A tryptophan on a helix near the target's N-terminus lies against side chains from two helices of the starting binder. Beyond it, the site continues over a tyrosine and a second tryptophan to loops that mix nonpolar and acidic residues. The target is a DUF4240 domain-containing protein from Snodgrassella, and the design is a 91-residue minibinder that meets it through helices 3 and 4.

Target sequence: MESPPIWETVYYNIATYWMLISFMTLEPEQQLQYFEYPPLNQNDKDYERPTKNVLRALIISLGGRSFIDDFDDDENVLKKDEQFHKLLDDRDNTVYSYESFMESDYWIELRKAAKVLLDATEVGFYPDIPKPIEFDYLEELVDPPEFWD

Starting binder: SDEEVMEEIRSILEEHLSEDDVEEAMKLLRKAKNSDTKVKKLKNFVKLVDHAMKAFRKAAIAEGSEDGVLSPDQQKKLDQAMDKALDFILN

Predicted starting complex, target first:
């Protein structure tokens, strides 16, 4: 069986979610420093704002991950992870705007839950979050629907 | 024994990495093994992998790689060391 090494799968899964949860604990003004923006347009103020697709990619990337398989010996972490996902999933389409990201109760409570979860793990903040931050599902979000049968 | 596994991993890393990079890797390996919960073990494993990948990229550049792409033997040693490390840390 020529499978990829198990260490690589374990590494990638835990490192990505730890990085994303750490990112979620940041203040929104700090989070803005991590997004990729279009090339500068001197007359376009939107170059400093994440798009709806970027915010959707963040939420989907978080939603596709959990600590269940990695923290199966720590019920406190698992409960906090479950609570985080309940908040993440309790949303409507208004959460994907820049204004909501910066100011809404949805994102405020989500960041608080991420802090509670990260503290429960006792692992500390992820070192060296990439700039720009990378999302797993971005390619799926930009594919035209006609490719899906 | 634990000492035997540690020496096997050191030996693999020493083929390509500097003494300083090997010592840091072994420090992280020991910290991961000695962690008292699975979550702390895996956190320290992630740190070990991050260090090892950076160290092997540096070694590849020193051998003439323009982009830090690992040679087949360097990749093999990274895989061998990290596979043994994960098993050791969790068992």
């Amino acid at each position: 069986m020529e499978s990829p090494p198990i260490w690589e799968t374990v590494y990638y899964n835990i490192a990505t979610y730890w990085m994303l949860i750490s990112f979620m604990t940041l203040e929104p003004e700090q989070q803005l420093q991590y997004f990729e923006y279009p090339p500068l347009n001197q007359n376009d103020k939107d170059y400093e704002r994440p798009t709806k697709n970027v915010l959707r990619a963040l939420i989907i990337s978080l939603g596709g991950r959990s600590f269940i398989d990695d923290f199966d010996d720590d019920e406190n972490v698992l409960k906090k992870d479950e609570q985080f996902h309940k908040l993440l999933d309790d949303r409507d389409n208004t959460v994907y705007s820049y204004e909501s990201f910066m100011e809404s109760d949805y994102w405020i409570e989500l960041r608080k839950a991420a802090k509670v979860l990260l503290d429960a793990t006792e692992v500390g903040f992820y070192p060296d979050i990439p700039k720009p931050i990378e999302f797993d599902y971005l390619e799926e979000l930009v594919d035209p629907p006609e490719f899906w049968d | 024994s634990d000492e035997e596994v540690m020496e096997e991993i050191r030996s693999i890393l020493e083929e390509h990495l500097s003494e300083d990079d090997v010592e840091e890797a072994m420090k992280l390996l020991r910290k991961a093994k000695n962690s008292d919960t699975k979550v702390k073990k895996l956190k320290n494993f992630v740190k070990l992998v991050d260090h090892a990948m950076k160290a092997f990229r540096k070694a590849a550049i020193a051998e003439g790689s323009e982009d830090g792409v690992l040679s087949p033997d360097q990749q093999k040693k990274l895989d061998q060391a990290m596979d043994k490390a994960l098993d050791f840390i969790l068992n």

All structures and binding effects here are computed rather than measured. Swapped residues always belong to the binder, and the partners they touch belong to the target.

Round 1 makes K43F+V46A in helix 3. Lys43 lies against Trp18 and hydrogen-bonds to the Val123 backbone, while Val46 touches Tyr11, Ile14, Ala15 and Trp18. The pair is predicted to boost binding and becomes the current lead. Phe43 reaches Ile14, Trp18, Phe67, Thr121 and Val123, Ala46 gives up Ala15, and binder Thr37 gains a hydrogen bond to Asp74. This largely nonpolar pocket probably suits a ring better than a charge, although the swaps' contributions cannot be separated.

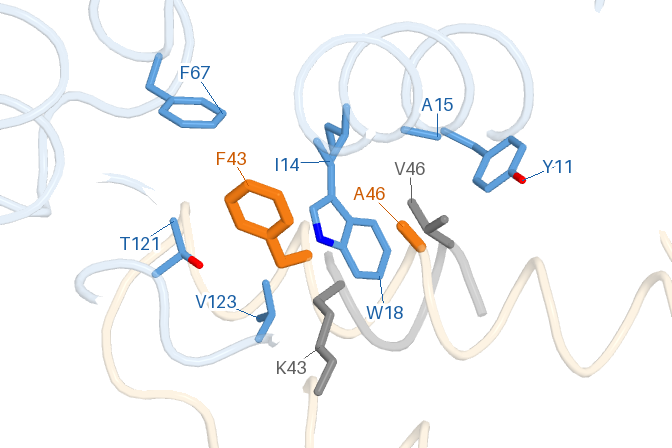
K43F+V46A, with old side chains gray, new ones orange, and target residues including Tyr11, Trp18 and Phe67 blue. In every panel, a dashed line is a polar contact in that particular model; a bond that most other predictions lack is treated as absent in the text.

Round 2 tries V39K+F43L. Val39 rests against Phe71, Asp74 and Val77, and Phe43 occupies the pocket. The modelled interface deteriorates. Lys39 trades those partners for Phe67, bonding to its backbone, and Leu43 falls short of Trp18. Lost packing at either position could be responsible.

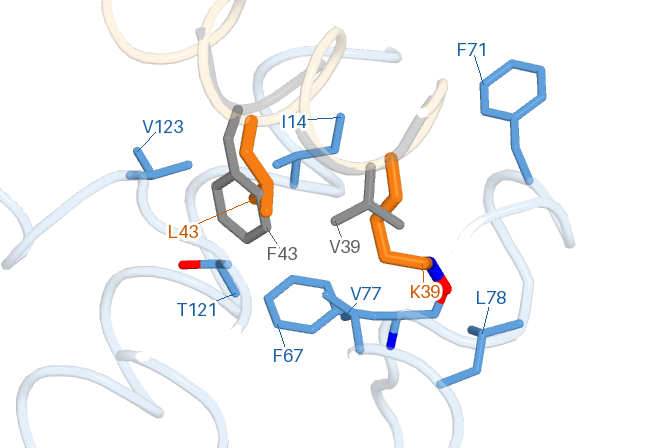
V39K+F43L among target Ile14, Phe67, Phe71 and Val77.

Round 3, D50Y+L86W, replaces Asp50, which hydrogen-bonds to Tyr11, and helix 4's Leu86, which touches Ile6, Trp7 and Val10. The change is expected to reduce affinity. Tyr50 meets Pro127 instead of Tyr11, and Trp86 loses Trp7, so the larger rings apparently fail to repay what they displace.

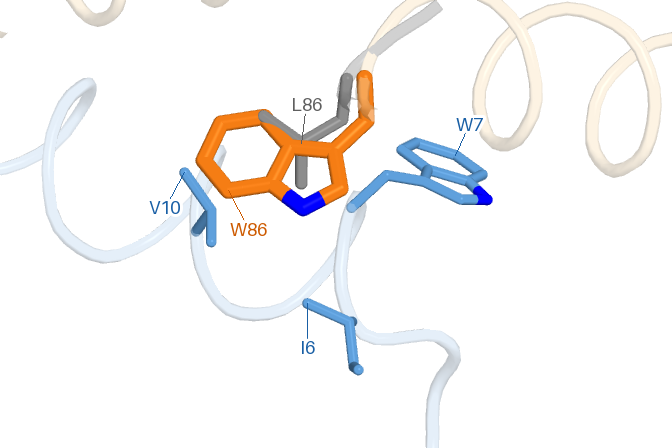
L86W beside target Ile6, Trp7 and Val10.

In round 4, V39Y+F43L alters the valine beside Phe71, Asp74 and Val77, along with the pocket phenylalanine. It is computed to be unfavorable. Tyr39 forms hydrogen bonds with Phe67 and Asp73 but leaves Phe71 and Asp74, and Leu43 again misses Trp18. New polar bonds seem not to offset the lost packing.

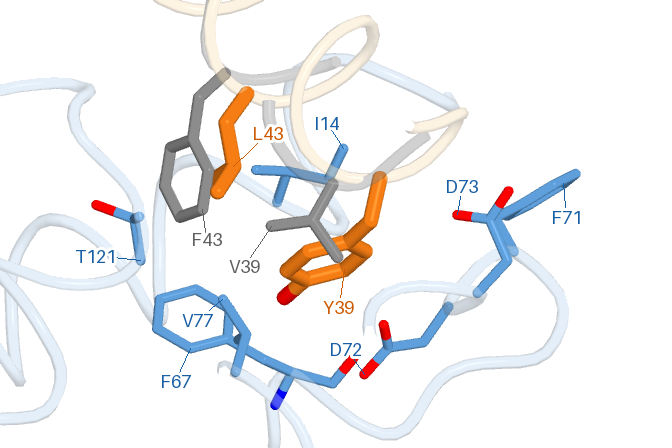
V39Y+F43L with target Phe67, Phe71, Asp73 and Val77.

Round 5 combines A46R+L86A. Ala46 faces Tyr11, Ile14 and Trp18, and Leu86 covers Ile6, Trp7 and Val10. Predicted binding diminishes sharply, and the binder cannot be placed reliably. Arginine may crowd the target helix while alanine leaves a nonpolar patch bare, but this is conjecture.

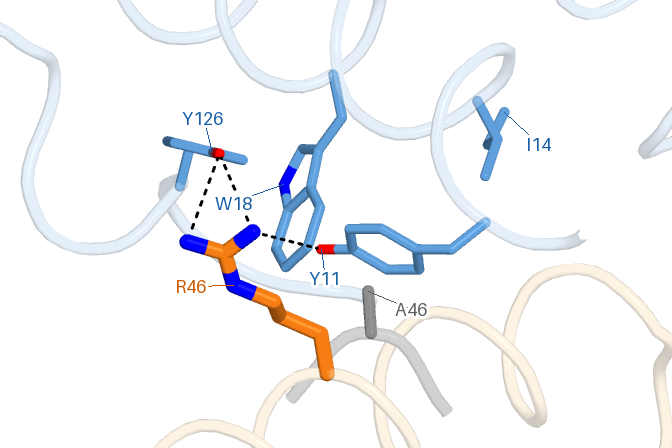
A46R near target Tyr11, Ile14, Trp18 and Tyr126.

Round 6, V39M+V49W, enlarges Val39, next to Phe71 and Val77, and Val49, which sits against Trp7 and Tyr11. The result is computed to be strongly unfavorable. No dependable arrangement emerges, though tryptophan is plausibly too bulky beside the target's rings.

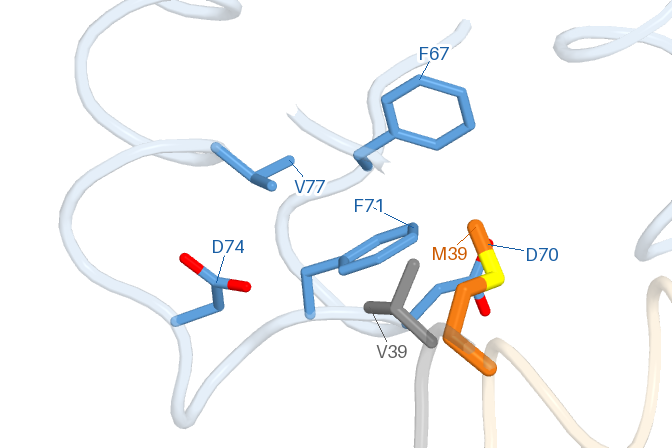
V39M with target Phe67, Asp70, Phe71, Asp74 and Val77.

Round 7, V39M+F45L, repeats the methionine swap beside Phe71 and changes Phe45, a partner of Trp7. It is predicted to diminish binding. Met39 touches Phe67 and Phe71 but loses Asp74 and Val77, while Leu45 only grazes Val10. Giving up the aromatic contact with Trp7 may be part of the cost.

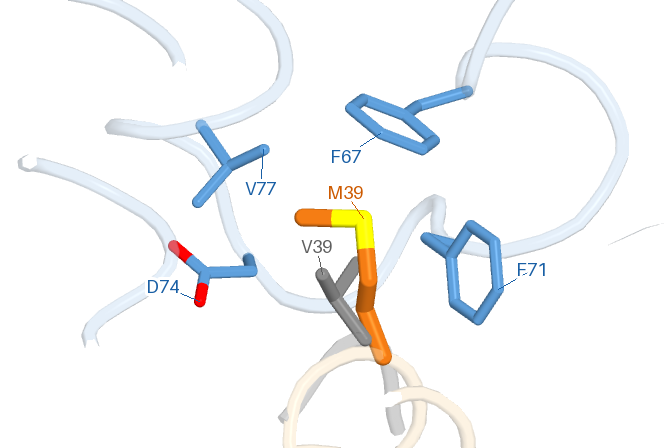
V39M among target Phe67, Phe71, Asp74 and Val77.

Round 8 introduces V49Y+L78M. Both original binder residues touch Trp7, and Val49 also meets Tyr11. Expected affinity falls steeply, with no trustworthy placement to inspect. Together with round 6, this suggests little room for a ring at position 49, although neither swap there is made alone.

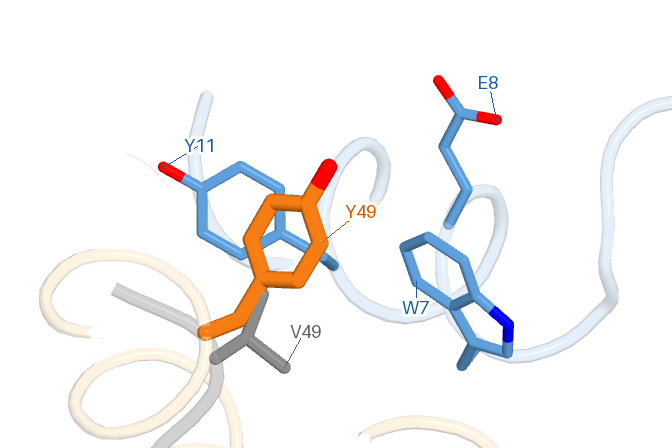
V49Y beside target Trp7, Glu8 and Tyr11.

Round 9 tests K40Y+L42I. Lys40 forms a salt bridge with Glu122, and Leu42 lies on Ile14 and Phe71. The modelled interface deteriorates. Tyr40 bonds to the backbone of Thr121 and Glu122, Ile42 exchanges Phe71 for Val10, and binder Thr37 and Lys38 lose their bonds to Asp74 and Asp73. A looser hold on the acidic loops is a likely cause.

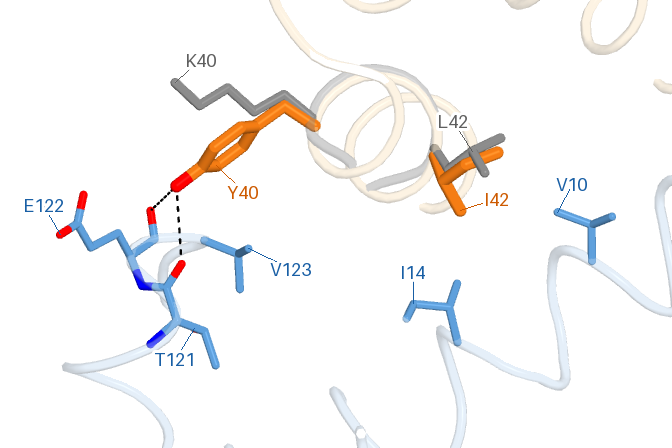
K40Y+L42I near target Val10, Ile14 and Glu122, with the old binder laid onto the new pose.

In round 10, L42W+M53W replaces the leucine on Ile14 and Phe71 and a methionine on Tyr11. The swaps are expected to reduce affinity. Yet Trp42 keeps those partners and adds Val10, and Trp53 adds Trp7 and Glu8. The contacts do not explain the loss.

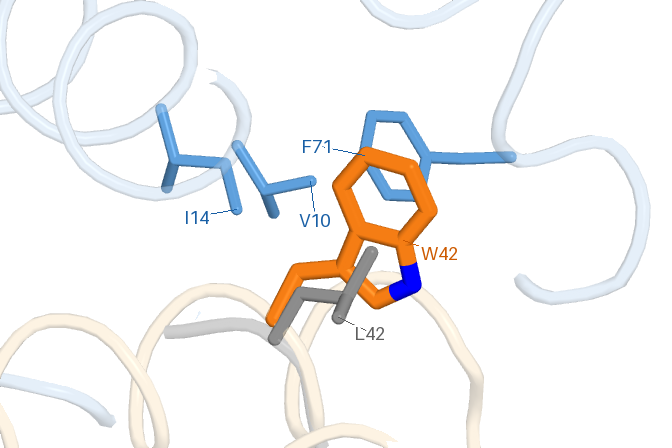
L42W against target Val10, Ile14 and Phe71.

Round 11, V39H+F43L, returns to Val39, against Phe71, Asp74 and Val77, and to Phe43 in the pocket. It is computed to be unfavorable. His39 touches Phe67 and Val77, while Leu43 retains Trp18 but loses Phe67. The more polar histidine may fit valine's place poorly, though either swap could be at fault.

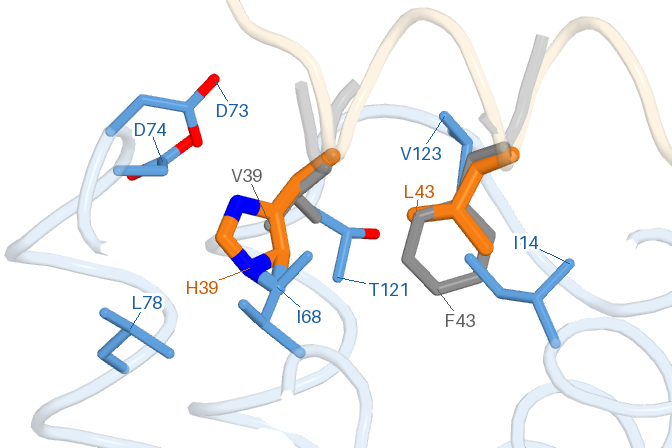
V39H+F43L with target Ile14, Asp74, Thr121 and Val123.

Round 12 makes K47M+L86V. Lys47 lies along Trp18 and bonds to the Val123 backbone, and Leu86 spans Ile6, Trp7 and Val10. The pair is predicted to diminish binding. Met47 touches Trp18 and Pro127 but cannot donate that bond, and the shorter Val86 misses Ile6. Binder Thr37 and Lys38 also release Asp74 and Asp73, perhaps compounding the loss.

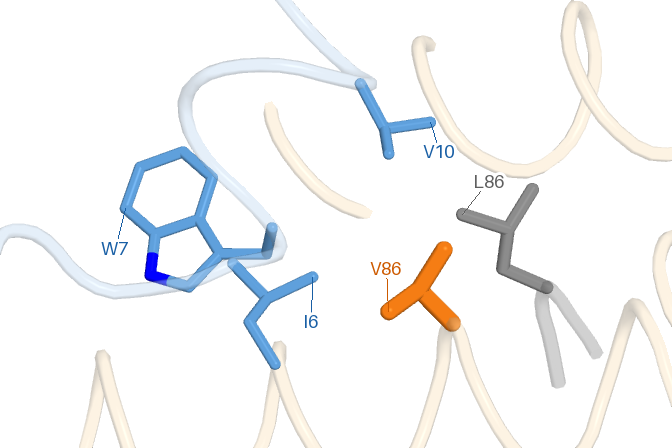
L86V beside target Ile6, Trp7 and Val10.

Round 13, T37Y+F43Y, changes the loop threonine bonded to Asp74 and adds a hydroxyl to the ring beside Trp18 and Phe67. The modelled interface deteriorates. Tyr37 finds no lasting partner, Tyr43 bonds to Asp70 but leaves Thr121, and binder Val39 loses Asp74 and Val77. The new bond seems a poor exchange for the grip around Asp74.

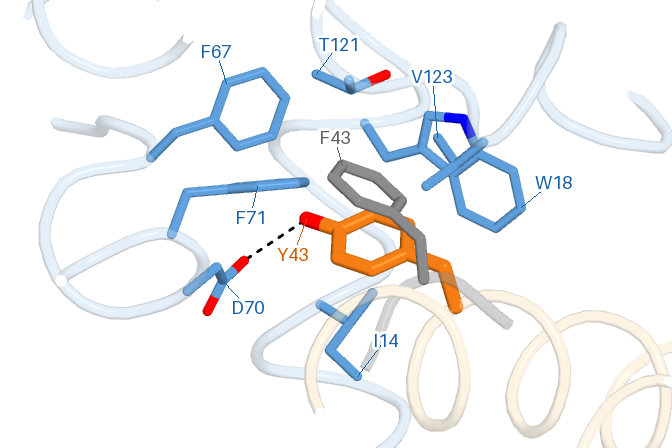
F43Y among target Trp18, Phe67, Asp70 and Phe71.

Round 14 places L78M+L86M in helix 4, where both leucines touch Trp7. Predicted binding is essentially unchanged, and the current lead stays. Met86 preserves the contacts with Ile6, Trp7 and Val10, Met78 only brushes Trp7, and binder Thr37 and Val39 lose Asp74. Flexible nonpolar side chains of similar size appear tolerated here.

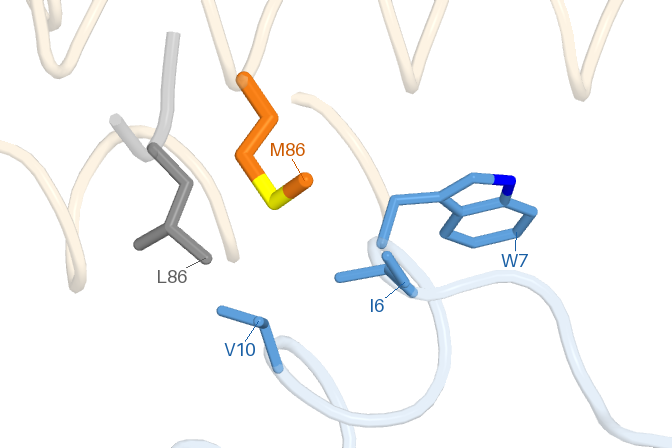
L86M with target Ile6, Trp7 and Val10.

Round 15 tries F43L+D79N. Phe43 contacts Ile14, Trp18, Phe67, Thr121 and Val123, whereas Asp79 skims Pro5 and Trp7. The pair is expected to enhance affinity, and both swaps enter the current lead. Leu43 keeps every pocket partner, Asn79 remains peripheral, and binder Lys54 regains a salt bridge to Asp128. That bridge also appears in losing variants, so the contacts leave the gain unexplained. Leucine evidently can serve in the pocket, which points toward position 39 as the trouble in rounds 2, 4 and 11.

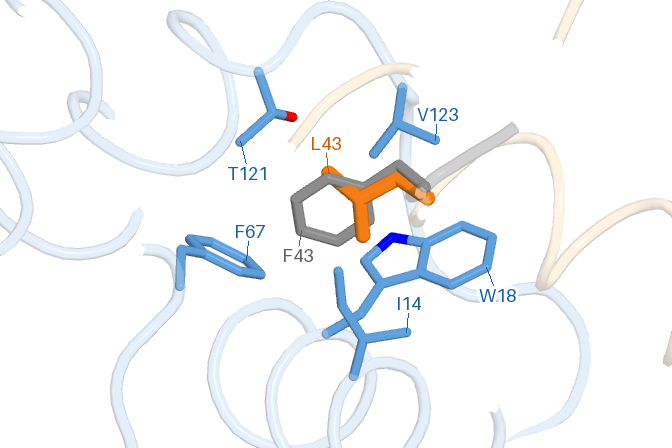
F43L among target Ile14, Trp18, Phe67, Thr121 and Val123.

Round 16 applies K40Q+V49L. Lys40 now forms salt bridges with Asp74 and Glu122, and Val49 still meets Trp7 and Tyr11. The modelled interface deteriorates severely. Neutral Gln40 makes only glancing contact around Glu122, while Leu49 keeps valine's partners. Lost charge pairing is the visible candidate, but extra bulk at position 49 may contribute.

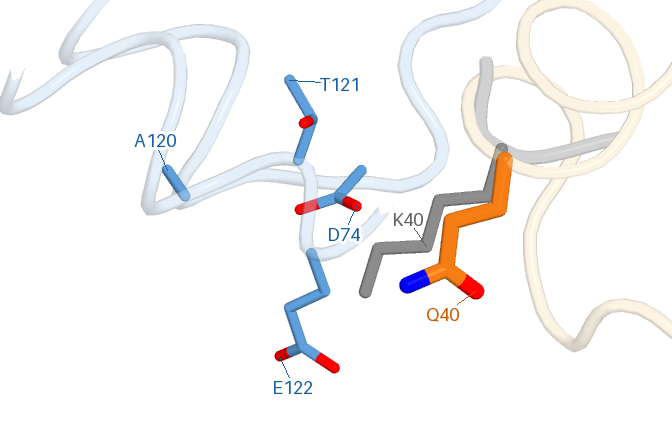
K40Q near target Asp74, Ala120, Thr121 and Glu122.

Round 17, T37K+N79M, replaces Thr37, which touches Asp73 and bonds to Asp74, and Asn79, at the fringe of Pro5 and Trp7. It is predicted to diminish binding greatly, and the complex has no reliable geometry. Lysine may be unable to mimic threonine's short-range bond despite the nearby acids, though Met79 could also matter.

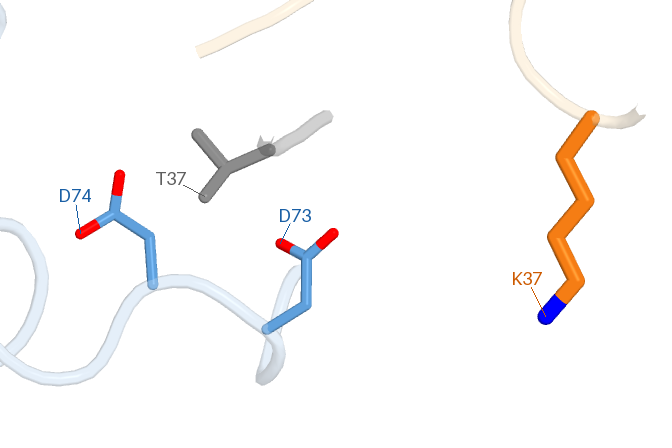
T37K beside target Asp73 and Asp74, with the variant laid onto the earlier design's pose.

Round 18 tests V39K+A46V. In the current lead, Val39 touches Phe67, Asp74 and Val77, and Ala46 touches Tyr11 and Trp18. The combination is computed to be highly unfavorable. Lys39 lies against Phe71 and Val77, Val46 recovers its starting contacts, and binder Thr37 loses its bond to Asp74. A long, charged side chain probably disturbs the fit along this target loop, although the added bulk at 46 may share the blame.

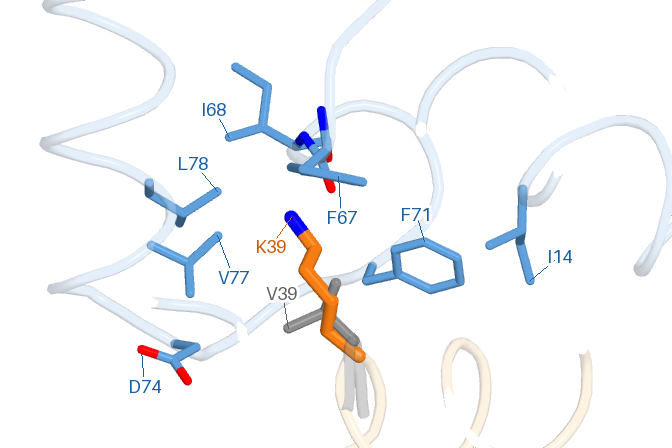
V39K with target Phe67, Phe71, Asp74 and Val77.

Round 19, D36S+V39K, changes Asp36, which has no stable partner, and the valine on Phe67, Asp74 and Val77. It is expected to reduce affinity greatly. Lys39 gains a salt bridge to Asp69 and a bond to the Phe67 backbone, but it leaves Asp74, and binder Leu43 loses Trp18. Again, new polar bonds at position 39 seem unable to replace valine's compact fit.

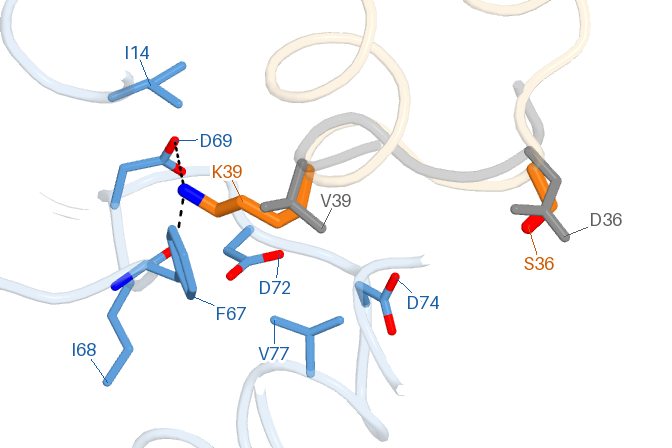
D36S+V39K near target Phe67, Asp69, Asp72 and Val77.

The best design overall comes from round 15. It differs from the start by K43L+V46A+D79N and is predicted to bind far better, with a confidently modelled interface.

Final binder: SDEEVMEEIRSILEEHLSEDDVEEAMKLLRKAKNSDTKVKKLLNFAKLVDHAMKAFRKAAIAEGSEDGVLSPDQQKKLNQAMDKALDFILN

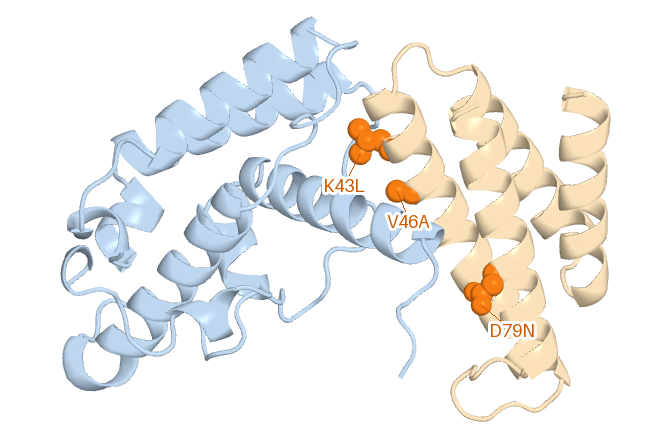
The final complex, with the target pale blue, the binder pale orange, and side chains that differ from the start as orange spheres.

For this target, the predictions favor a binder whose helix 3 presents a compact nonpolar face. Position 43 takes leucine or phenylalanine in the pocket formed by target Ile14, Trp18, Phe67, Thr121 and Val123. Small side chains accompany it: valine at 39 against Phe67 and Val77, alanine at 46 against Tyr11 and Trp18, and valine at 49 against Trp7 and Tyr11. Binder Phe45, Leu78, Met82 and Leu86 gather around target Trp7, with methionine tolerated at 78 and 86.

Around this core, the predictions favor keeping the binder's polar anchors: Thr37 bonded to Asp74, Lys40 paired with Asp74 and Glu122, Lys47 bonded to the Val123 backbone, and Asp50 bonded to Tyr11. They disfavor larger residues at 39, 46 and 49, a shortened side chain or tryptophan at 86, and loss of the charge at 40. Because the swaps come in pairs, each preference is an inference, but added bulk and new hydrogen bonds repeatedly fail to outperform the smaller residues that already fit.